Designing a nanobody against a bacterial glutaredoxin

The site on this bacterial glutaredoxin posed a problem of mixed chemistry. Leucines and alanines on its helices lay among polar and acidic side chains, with a strand on one side and the C-terminal tail on another. A binder had to cover nonpolar surface while satisfying the charges and backbone groups around it.

Target sequence: MAKVRMYCTRFCPYCIMAIRLLTKKGQEIEKIFVDDDPSLRDHMIEESQGRTTVPQIFIDEAHIGGYTDMVQLDHNDALDSLLTAEAAI

Starting nanobody: EVQLVESGGGVVQPGGSLRLSCAASGSTFRIKIMAWYRQAPGKQRELVALITKNGSIISADSVKGRFTISRVNAKDTVYLQMNSLRPEDTALYYCYMLVERGGRPVRYWGQGTLVTVSS

The two are predicted to dock like this:
């Protein structure tokens, strides 16, 4: 399985939905909670191409976008392949 | 071993166009997904565009309407037509392919081709 990292807050509806979608696929998530942490939120914005909203999702250290971007990958049958890919040896 | 060979990068003025290409060498395997990622200086790598073997396309919002991904399966080649280029498109562009192996895809990265958009 790929490495998935997500900036999120604990009660954000899109964050909850993103976590549920990935968990349903058996994907482990490195969750970075930015609740009440301006320094960590600034770091998120820097890594996320200037996006200021949560969630922000990274697969194998590449920024994919937010929840709607991830859902688009899933609807086009690309997300499962990205999550299950192995690195070339 | 699969190797990805990118070409087509260069220096271009804002509003200009470039066409990137990337071919898998030595491959006779099924290529499930072909994609382009980019990484600007000091930024994280981001997905630019992705095309599945069925022809489904996904593009980042920042490039929709300006960039077009396409693939030629007989050549194991992916293209990125970049139009209306902006300075913020300046980045190292990486080819990415998922190749089917033994029931699980294997990901390959190119070494990158530099695109510079400056006046």

Every structure and every effect on binding described here came from computation, not experiment. Residues are numbered sequentially along each chain, without an antibody numbering scheme.

In the starting model, the nanobody's framework residues Arg45 and Leu47 made backbone hydrogen bonds with the target's strand at His63. CDR2 lay against the target's helical surface from Gln72 to Ala78, and CDR3 ran past its Ser81 and Leu82 and along the tail to Ala88. Each trial made an edit to the baseline, the best design up to that point, which at first was the starting nanobody.

Trial 1. The R104S variant, edited in CDR3, had about the same predicted affinity as the baseline. The binder's Arg104 had formed a salt bridge with Glu86 in the target's tail. Serine still touched Glu86 but could not pair with its charge, and the binder's Arg45 and Pro105 also gave up some packing. The salt bridge apparently contributed little, as is common for ion pairs exposed to water. The baseline stayed as it was.

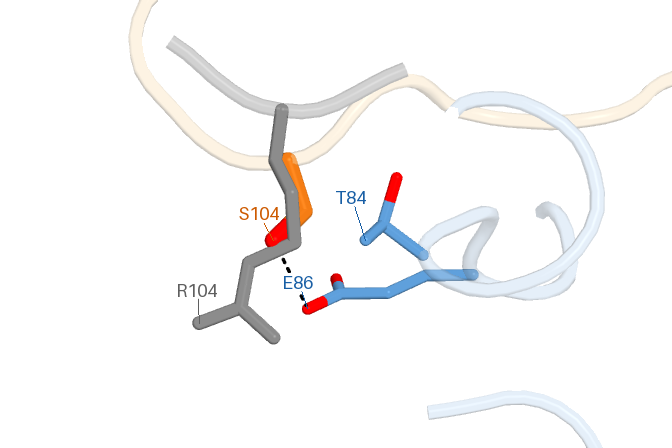
R104S beside target Thr84 and Glu86, with the old side chain in gray, the new one in orange and target residues in blue. These views use one predicted model apiece and draw its polar contacts as dashes; some don't hold up in repeat predictions, and the text doesn't count them.

Trial 2. When Y108L was introduced in CDR3, the modelled complex was weaker. The binder's Tyr108 had rested against the target's Ala88, which leucine only grazed. Small gains elsewhere, including a hydrogen bond from binder Ser56 to target Asn76, did not compensate. A broad ring probably covered this alanine better than a branched side chain could, and tyrosine was retained.

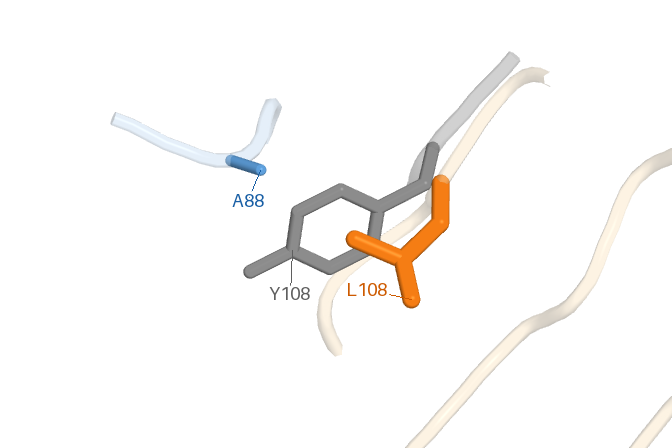
Y108L and target Ala88.

Trial 3. With L98S, also in CDR3, binding was expected to fall far below that of the baseline. The binder's Leu98 had lain against the target's Ser81 and Leu82. The serine variant could not be placed reliably on the target, so its contacts were unknown. Most likely a small hydroxyl group was a poor replacement for the nonpolar bulk next to Leu82. The edit was dropped.

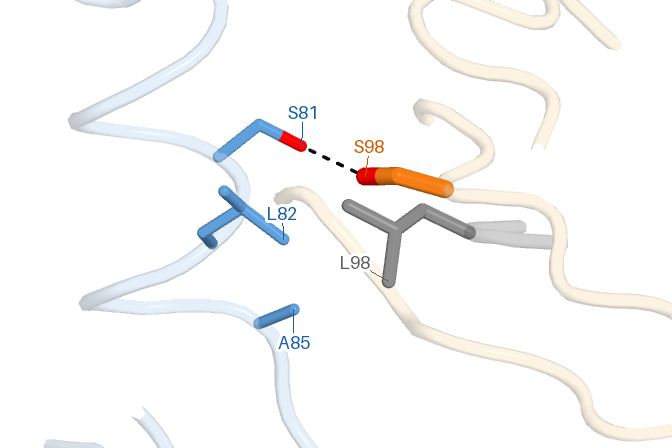
L98S with target Ser81, Leu82 and Ala85.

Trial 4. The S56G mutant, edited in CDR2, was predicted to bind more avidly than the baseline. The binder's Ser56 had sat against the target's Asn76, and glycine kept only a marginal contact there. Elsewhere, the binder's framework Asp61 gained a salt bridge with target Arg51. Removing the side chain may have let the nanobody settle differently, although the local contacts did not explain the gain. S56G entered the baseline.

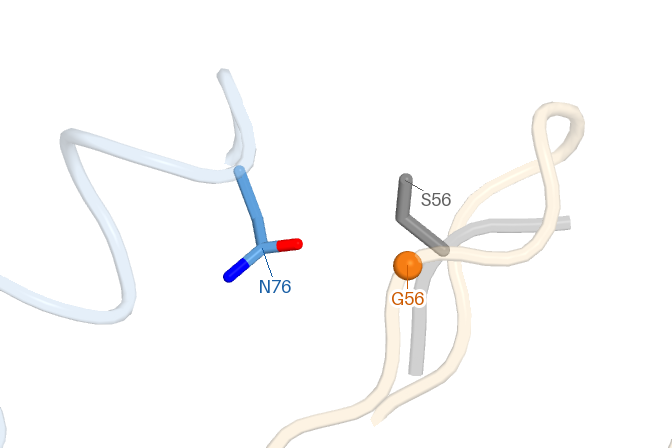
S56G and target Asn76.

Trial 5. Introducing T52N in CDR2 left predicted binding essentially unchanged. The binder's Thr52 had been only just within reach of the target's Asn76 and Ala78, whereas asparagine made a hydrogen bond to the Asn76 backbone. Such a bond often merely replaces one to water, which could explain the lack of benefit. The edit was not kept.

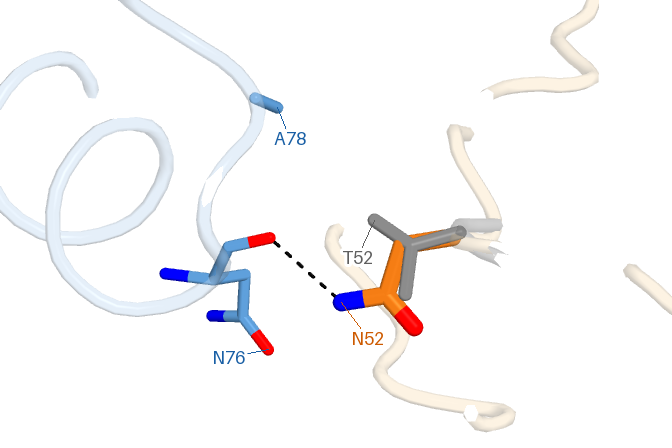
T52N with target Asn76 and Ala78.

Trial 6. The V106W variant, edited in CDR3, had a lower computed affinity than the baseline. The binder's Val106 had contacted the target's Ala88, and tryptophan spread across Glu86, Ala87 and Ala88. Binder Leu98 and Arg107 also picked up target Ala85. These added contacts did not account for the decline, though the rigid indole may have been awkward to accommodate beside the tail. Valine stayed.

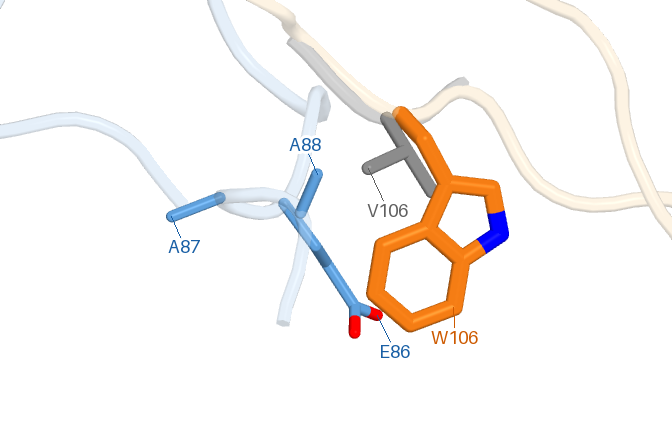
V106W with target Glu86, Ala87 and Ala88.

Trial 7. When Y108F was introduced, the modelled complex was about as tight as before. Phenylalanine met the target's Ala88 as the binder's tyrosine had, although binder Leu98 slipped off target Leu82 and binder Pro105 off target Ser81. Taken with the leucine result, this suggested that the ring mattered and the hydroxyl did not. The baseline was unchanged.

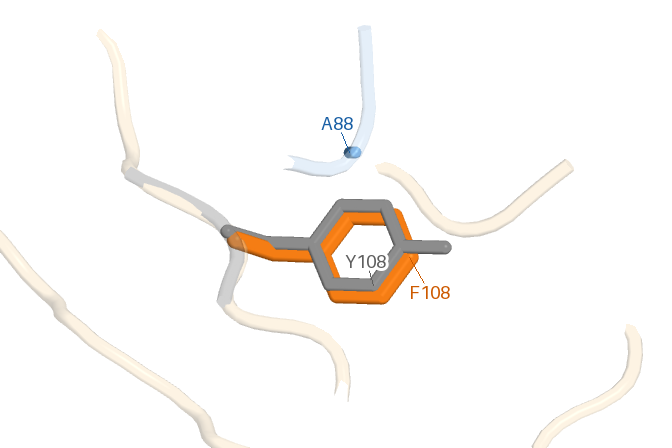
Y108F and target Ala88.

Trial 8. With R107W in CDR3, binding was expected to decrease sharply. The binder's Arg107 had formed a salt bridge with the target's Asp60 and a hydrogen bond to the Ala85 backbone. It had also lain along Glu86 and Ala87, with its own main chain bonded to those of Glu86 and Ala88. The variant gave no trustworthy model of the complex. Tryptophan could supply neither the charge nor the flexible reach that seemed to tie Asp60 and the tail to CDR3, and arginine was retained.

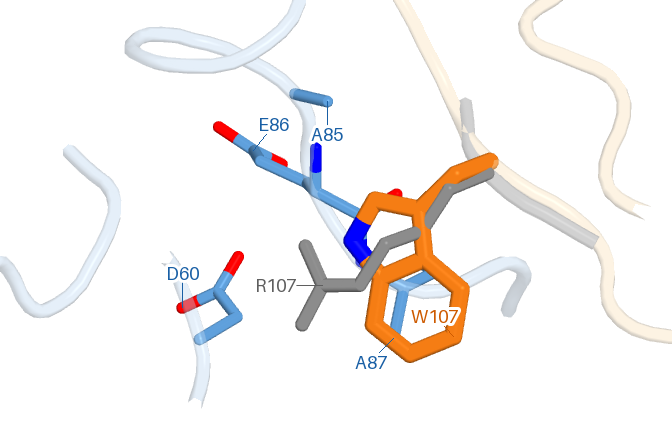
R107W with target Asp60, Ala85, Glu86 and Ala87.

Trial 9. The L98I mutant was predicted to bind more tightly than the baseline. Like leucine, the binder's Ile98 lay against the target's Ser81 and Leu82, but it also reached Ala85. Binder Leu50 gained contact with target Leu82 and binder Arg107 with target Ala85, while binder Pro105 left target Ser81. The two side chains have nearly the same volume, so moving the branch closer to the backbone presumably improved the fit. L98I joined S56G in the baseline.

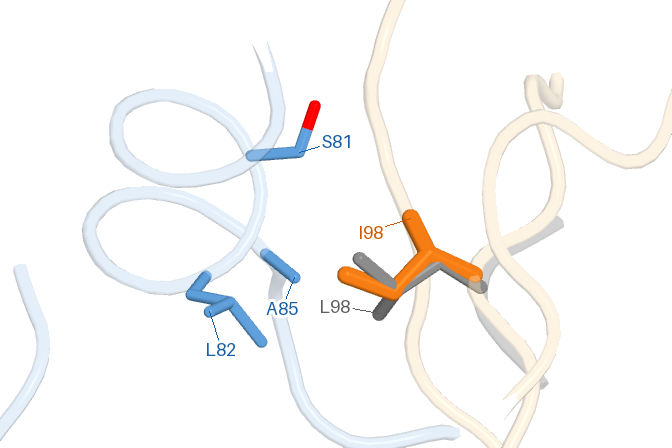
L98I with target Ser81, Leu82 and Ala85.

Trial 10. Introducing L50D in CDR2 greatly lowered predicted binding. The binder's Leu50 had been seated against the target's Leu73, Ala78 and Leu82. In the variant, the nanobody docked differently, with Asp50 forming a salt bridge to target Arg20, outside the original site. The cost of burying a carboxylate against nonpolar residues probably disfavored the earlier arrangement. The edit was discarded.

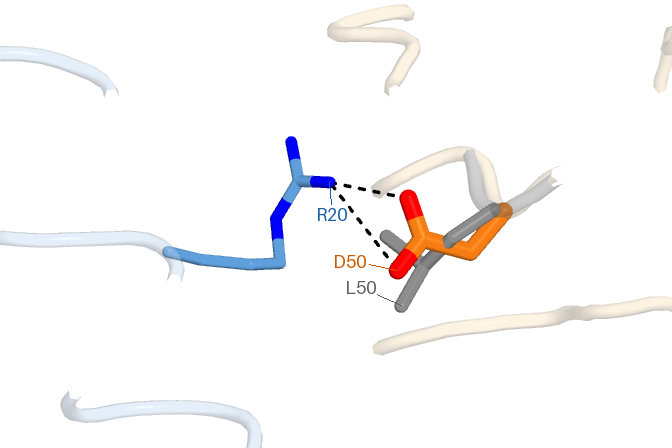
L50D and target Arg20, with the old binder superimposed on the new pose.

Trial 11. The Y108F variant, now made on the S56G/L98I baseline, again showed about the same computed affinity as its parent. The binder's ring remained against the target's Ala88, this time with no changes elsewhere. The hydroxyl looked dispensable in both backgrounds, but removing it brought no advantage, so tyrosine stayed.

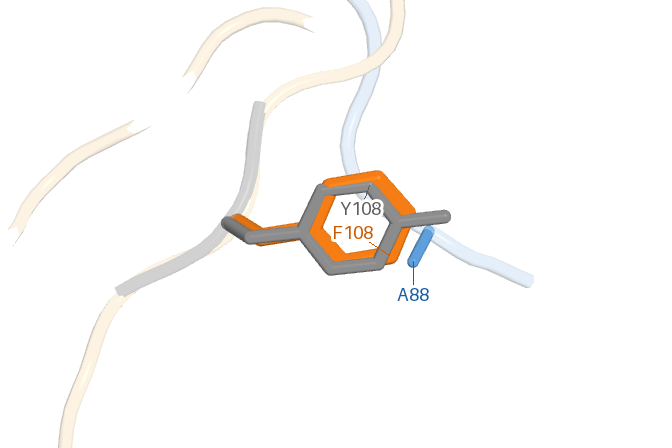
Y108F next to target Ala88.

Trial 12. When I58F was introduced in CDR2, the modelled complex was tighter. The binder's Ile58 had contacted the target's Gln72, Leu73 and Asn76, whereas phenylalanine kept Leu73 and exchanged the others for Asp69. Binder Leu47 now also reached Leu73, and the backbone of binder Ile57 made a hydrogen bond to target Asn76. Better enclosure of Leu73 plausibly helped outweigh the loss of a hydrogen bond from binder Lys32 to target Ser81. I58F was carried forward.

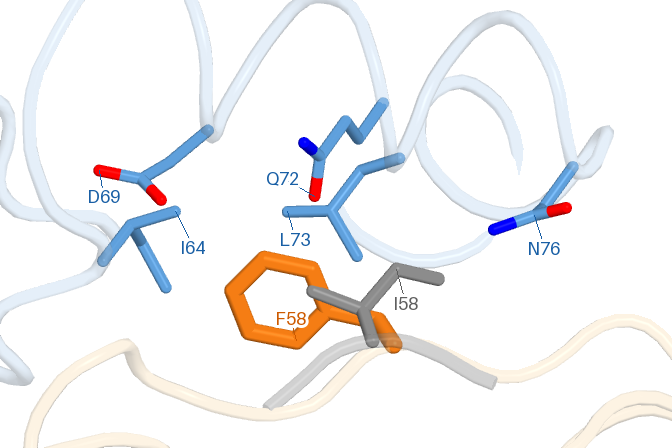
I58F with target Ile64, Asp69, Gln72, Leu73 and Asn76.

Trial 13. With V106M, binding was expected to stay level with the baseline. The binder's side chain moved its contact from the target's Ala88 to Glu86, and binder Lys32 recovered its hydrogen bond to target Ser81. Flexible methionine seemed easier to accommodate here than tryptophan, but it offered nothing over valine and was not adopted.

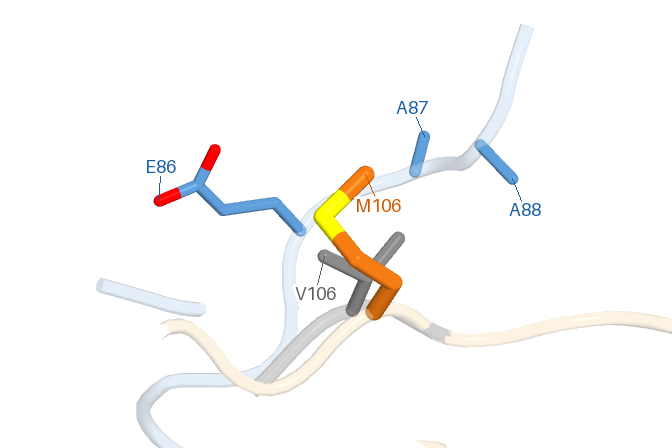
V106M with target Glu86, Ala87 and Ala88.

Trial 14. The L50R mutant was predicted to bind far less avidly than the baseline. The binder's Leu50 had been nestled against the target's Ala78 and Leu82, and with arginine no dependable binding arrangement emerged. Since aspartate had also fared badly, this nonpolar patch appeared to reject charge of either sign. Leucine was retained.

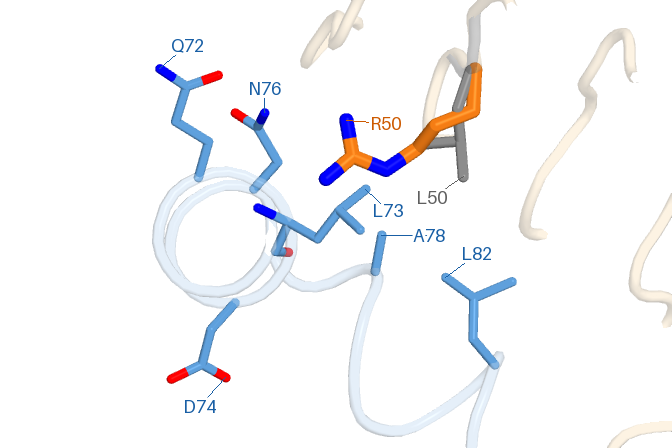
L50R superimposed on the earlier design's pose, with target Leu73, Ala78 and Leu82 among the surrounding residues.

Trial 15. Introducing I98R caused a large drop in predicted binding. The binder's Ile98 had covered the target's Ser81, Leu82 and Ala85. Arginine instead lay against Ser81 and Thr84 and made hydrogen bonds to their backbones. Nearby, binder Arg104 lost its salt bridge to target Glu86, and binder Pro105 lost both its backbone bond to Glu86 and its contact with Ala85. The new polar bonds apparently could not repay the lost nonpolar fit and the loosened tail, so isoleucine stayed.

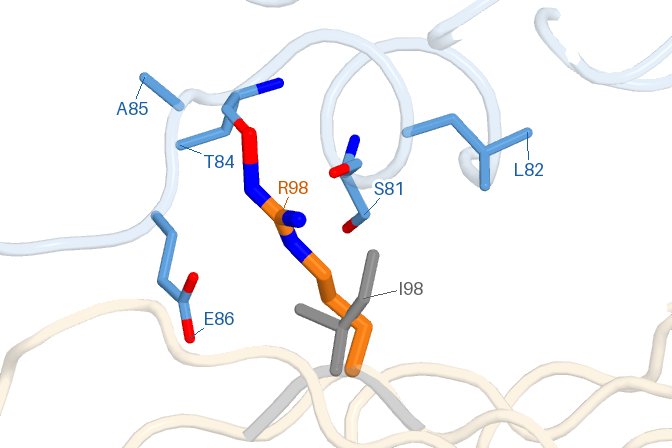
I98R with target Ser81, Leu82, Thr84, Ala85 and Glu86.

Trial 16. The R104N variant had much the same computed affinity as the baseline. The binder's salt bridge to target Glu86 disappeared and asparagine found no lasting partner, while binder Lys32 again bonded to target Ser81. As with serine, the charge at this position seemed expendable. The edit was not carried forward.

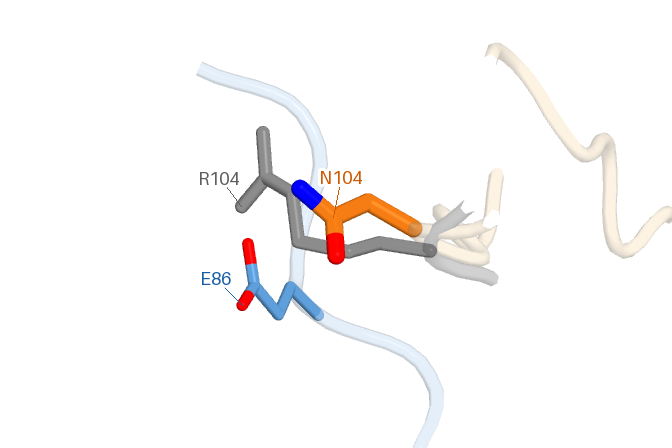
R104N and target Glu86.

Trial 17. When P105V was introduced in CDR3, the modelled complex was no different in strength. The binder's Pro105 had touched the target's Thr84 and Ala85. Valine lost Thr84 but kept Ala85 and the main-chain hydrogen bond to Glu86, which suggested that the proline ring was not needed to hold this part of the loop. The baseline stood.

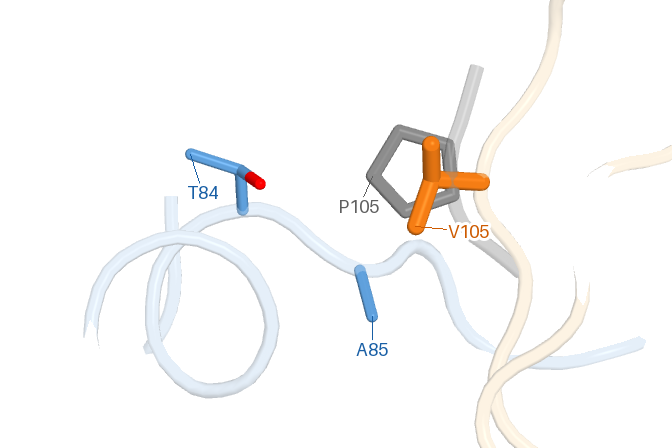
P105V with target Thr84 and Ala85.

Trial 18. With Y108W, binding was expected to remain about level. Tryptophan lay against the target's Ala88 just as the binder's tyrosine had. An alanine offers little surface, so a larger ring probably had nothing more to cover. Tyrosine was kept.

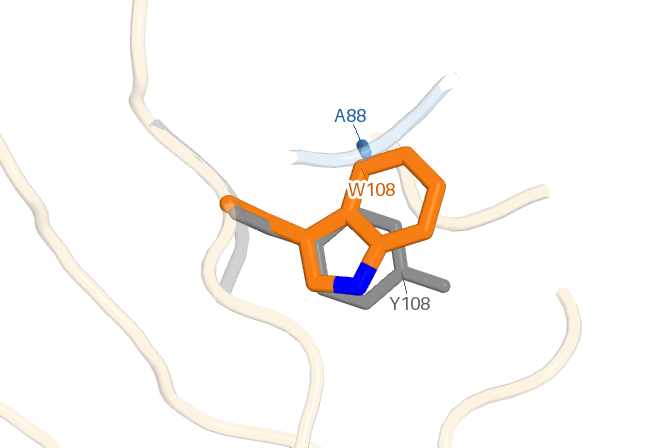
Y108W and target Ala88.

The best design overall was S56G/I58F/L98I. It was predicted to bind far better than the starting nanobody, and its interface was modelled with confidence.

Final nanobody: EVQLVESGGGVVQPGGSLRLSCAASGSTFRIKIMAWYRQAPGKQRELVALITKNGGIFSADSVKGRFTISRVNAKDTVYLQMNSLRPEDTALYYCYMIVERGGRPVRYWGQGTLVTVSS

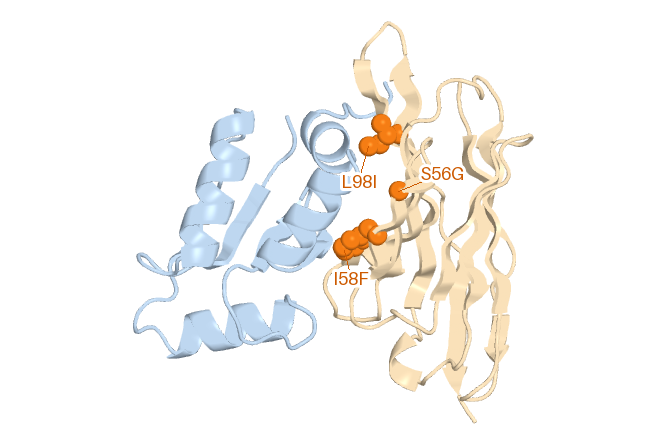
The whole final complex, with the target in pale blue, the binder in pale orange and the side chains that differ from the start as orange spheres.

For this target, the predictions favored close nonpolar cover of its Leu73, Ala78, Leu82 and Ala85. On the binder, that meant leucine at position 50, phenylalanine at 58 and isoleucine at 98, together with glycine at 56. They also favored arginine at binder position 107, linking the target's Asp60 and tail, and an aromatic ring at 108 against its Ala88. The framework's backbone bonds to target His63 persisted in the final model, though no edit tested them.

Binder positions 52, 104 and 105 tolerated the replacements tried, and 106 accepted methionine. The predictions argued most strongly against charge at 50, serine or arginine at 98 and tryptophan at 107, and also against tryptophan at 106 and leucine at 108. On the whole, they rewarded a better fit over the target's helices more than extra polar bonds or added bulk along its tail.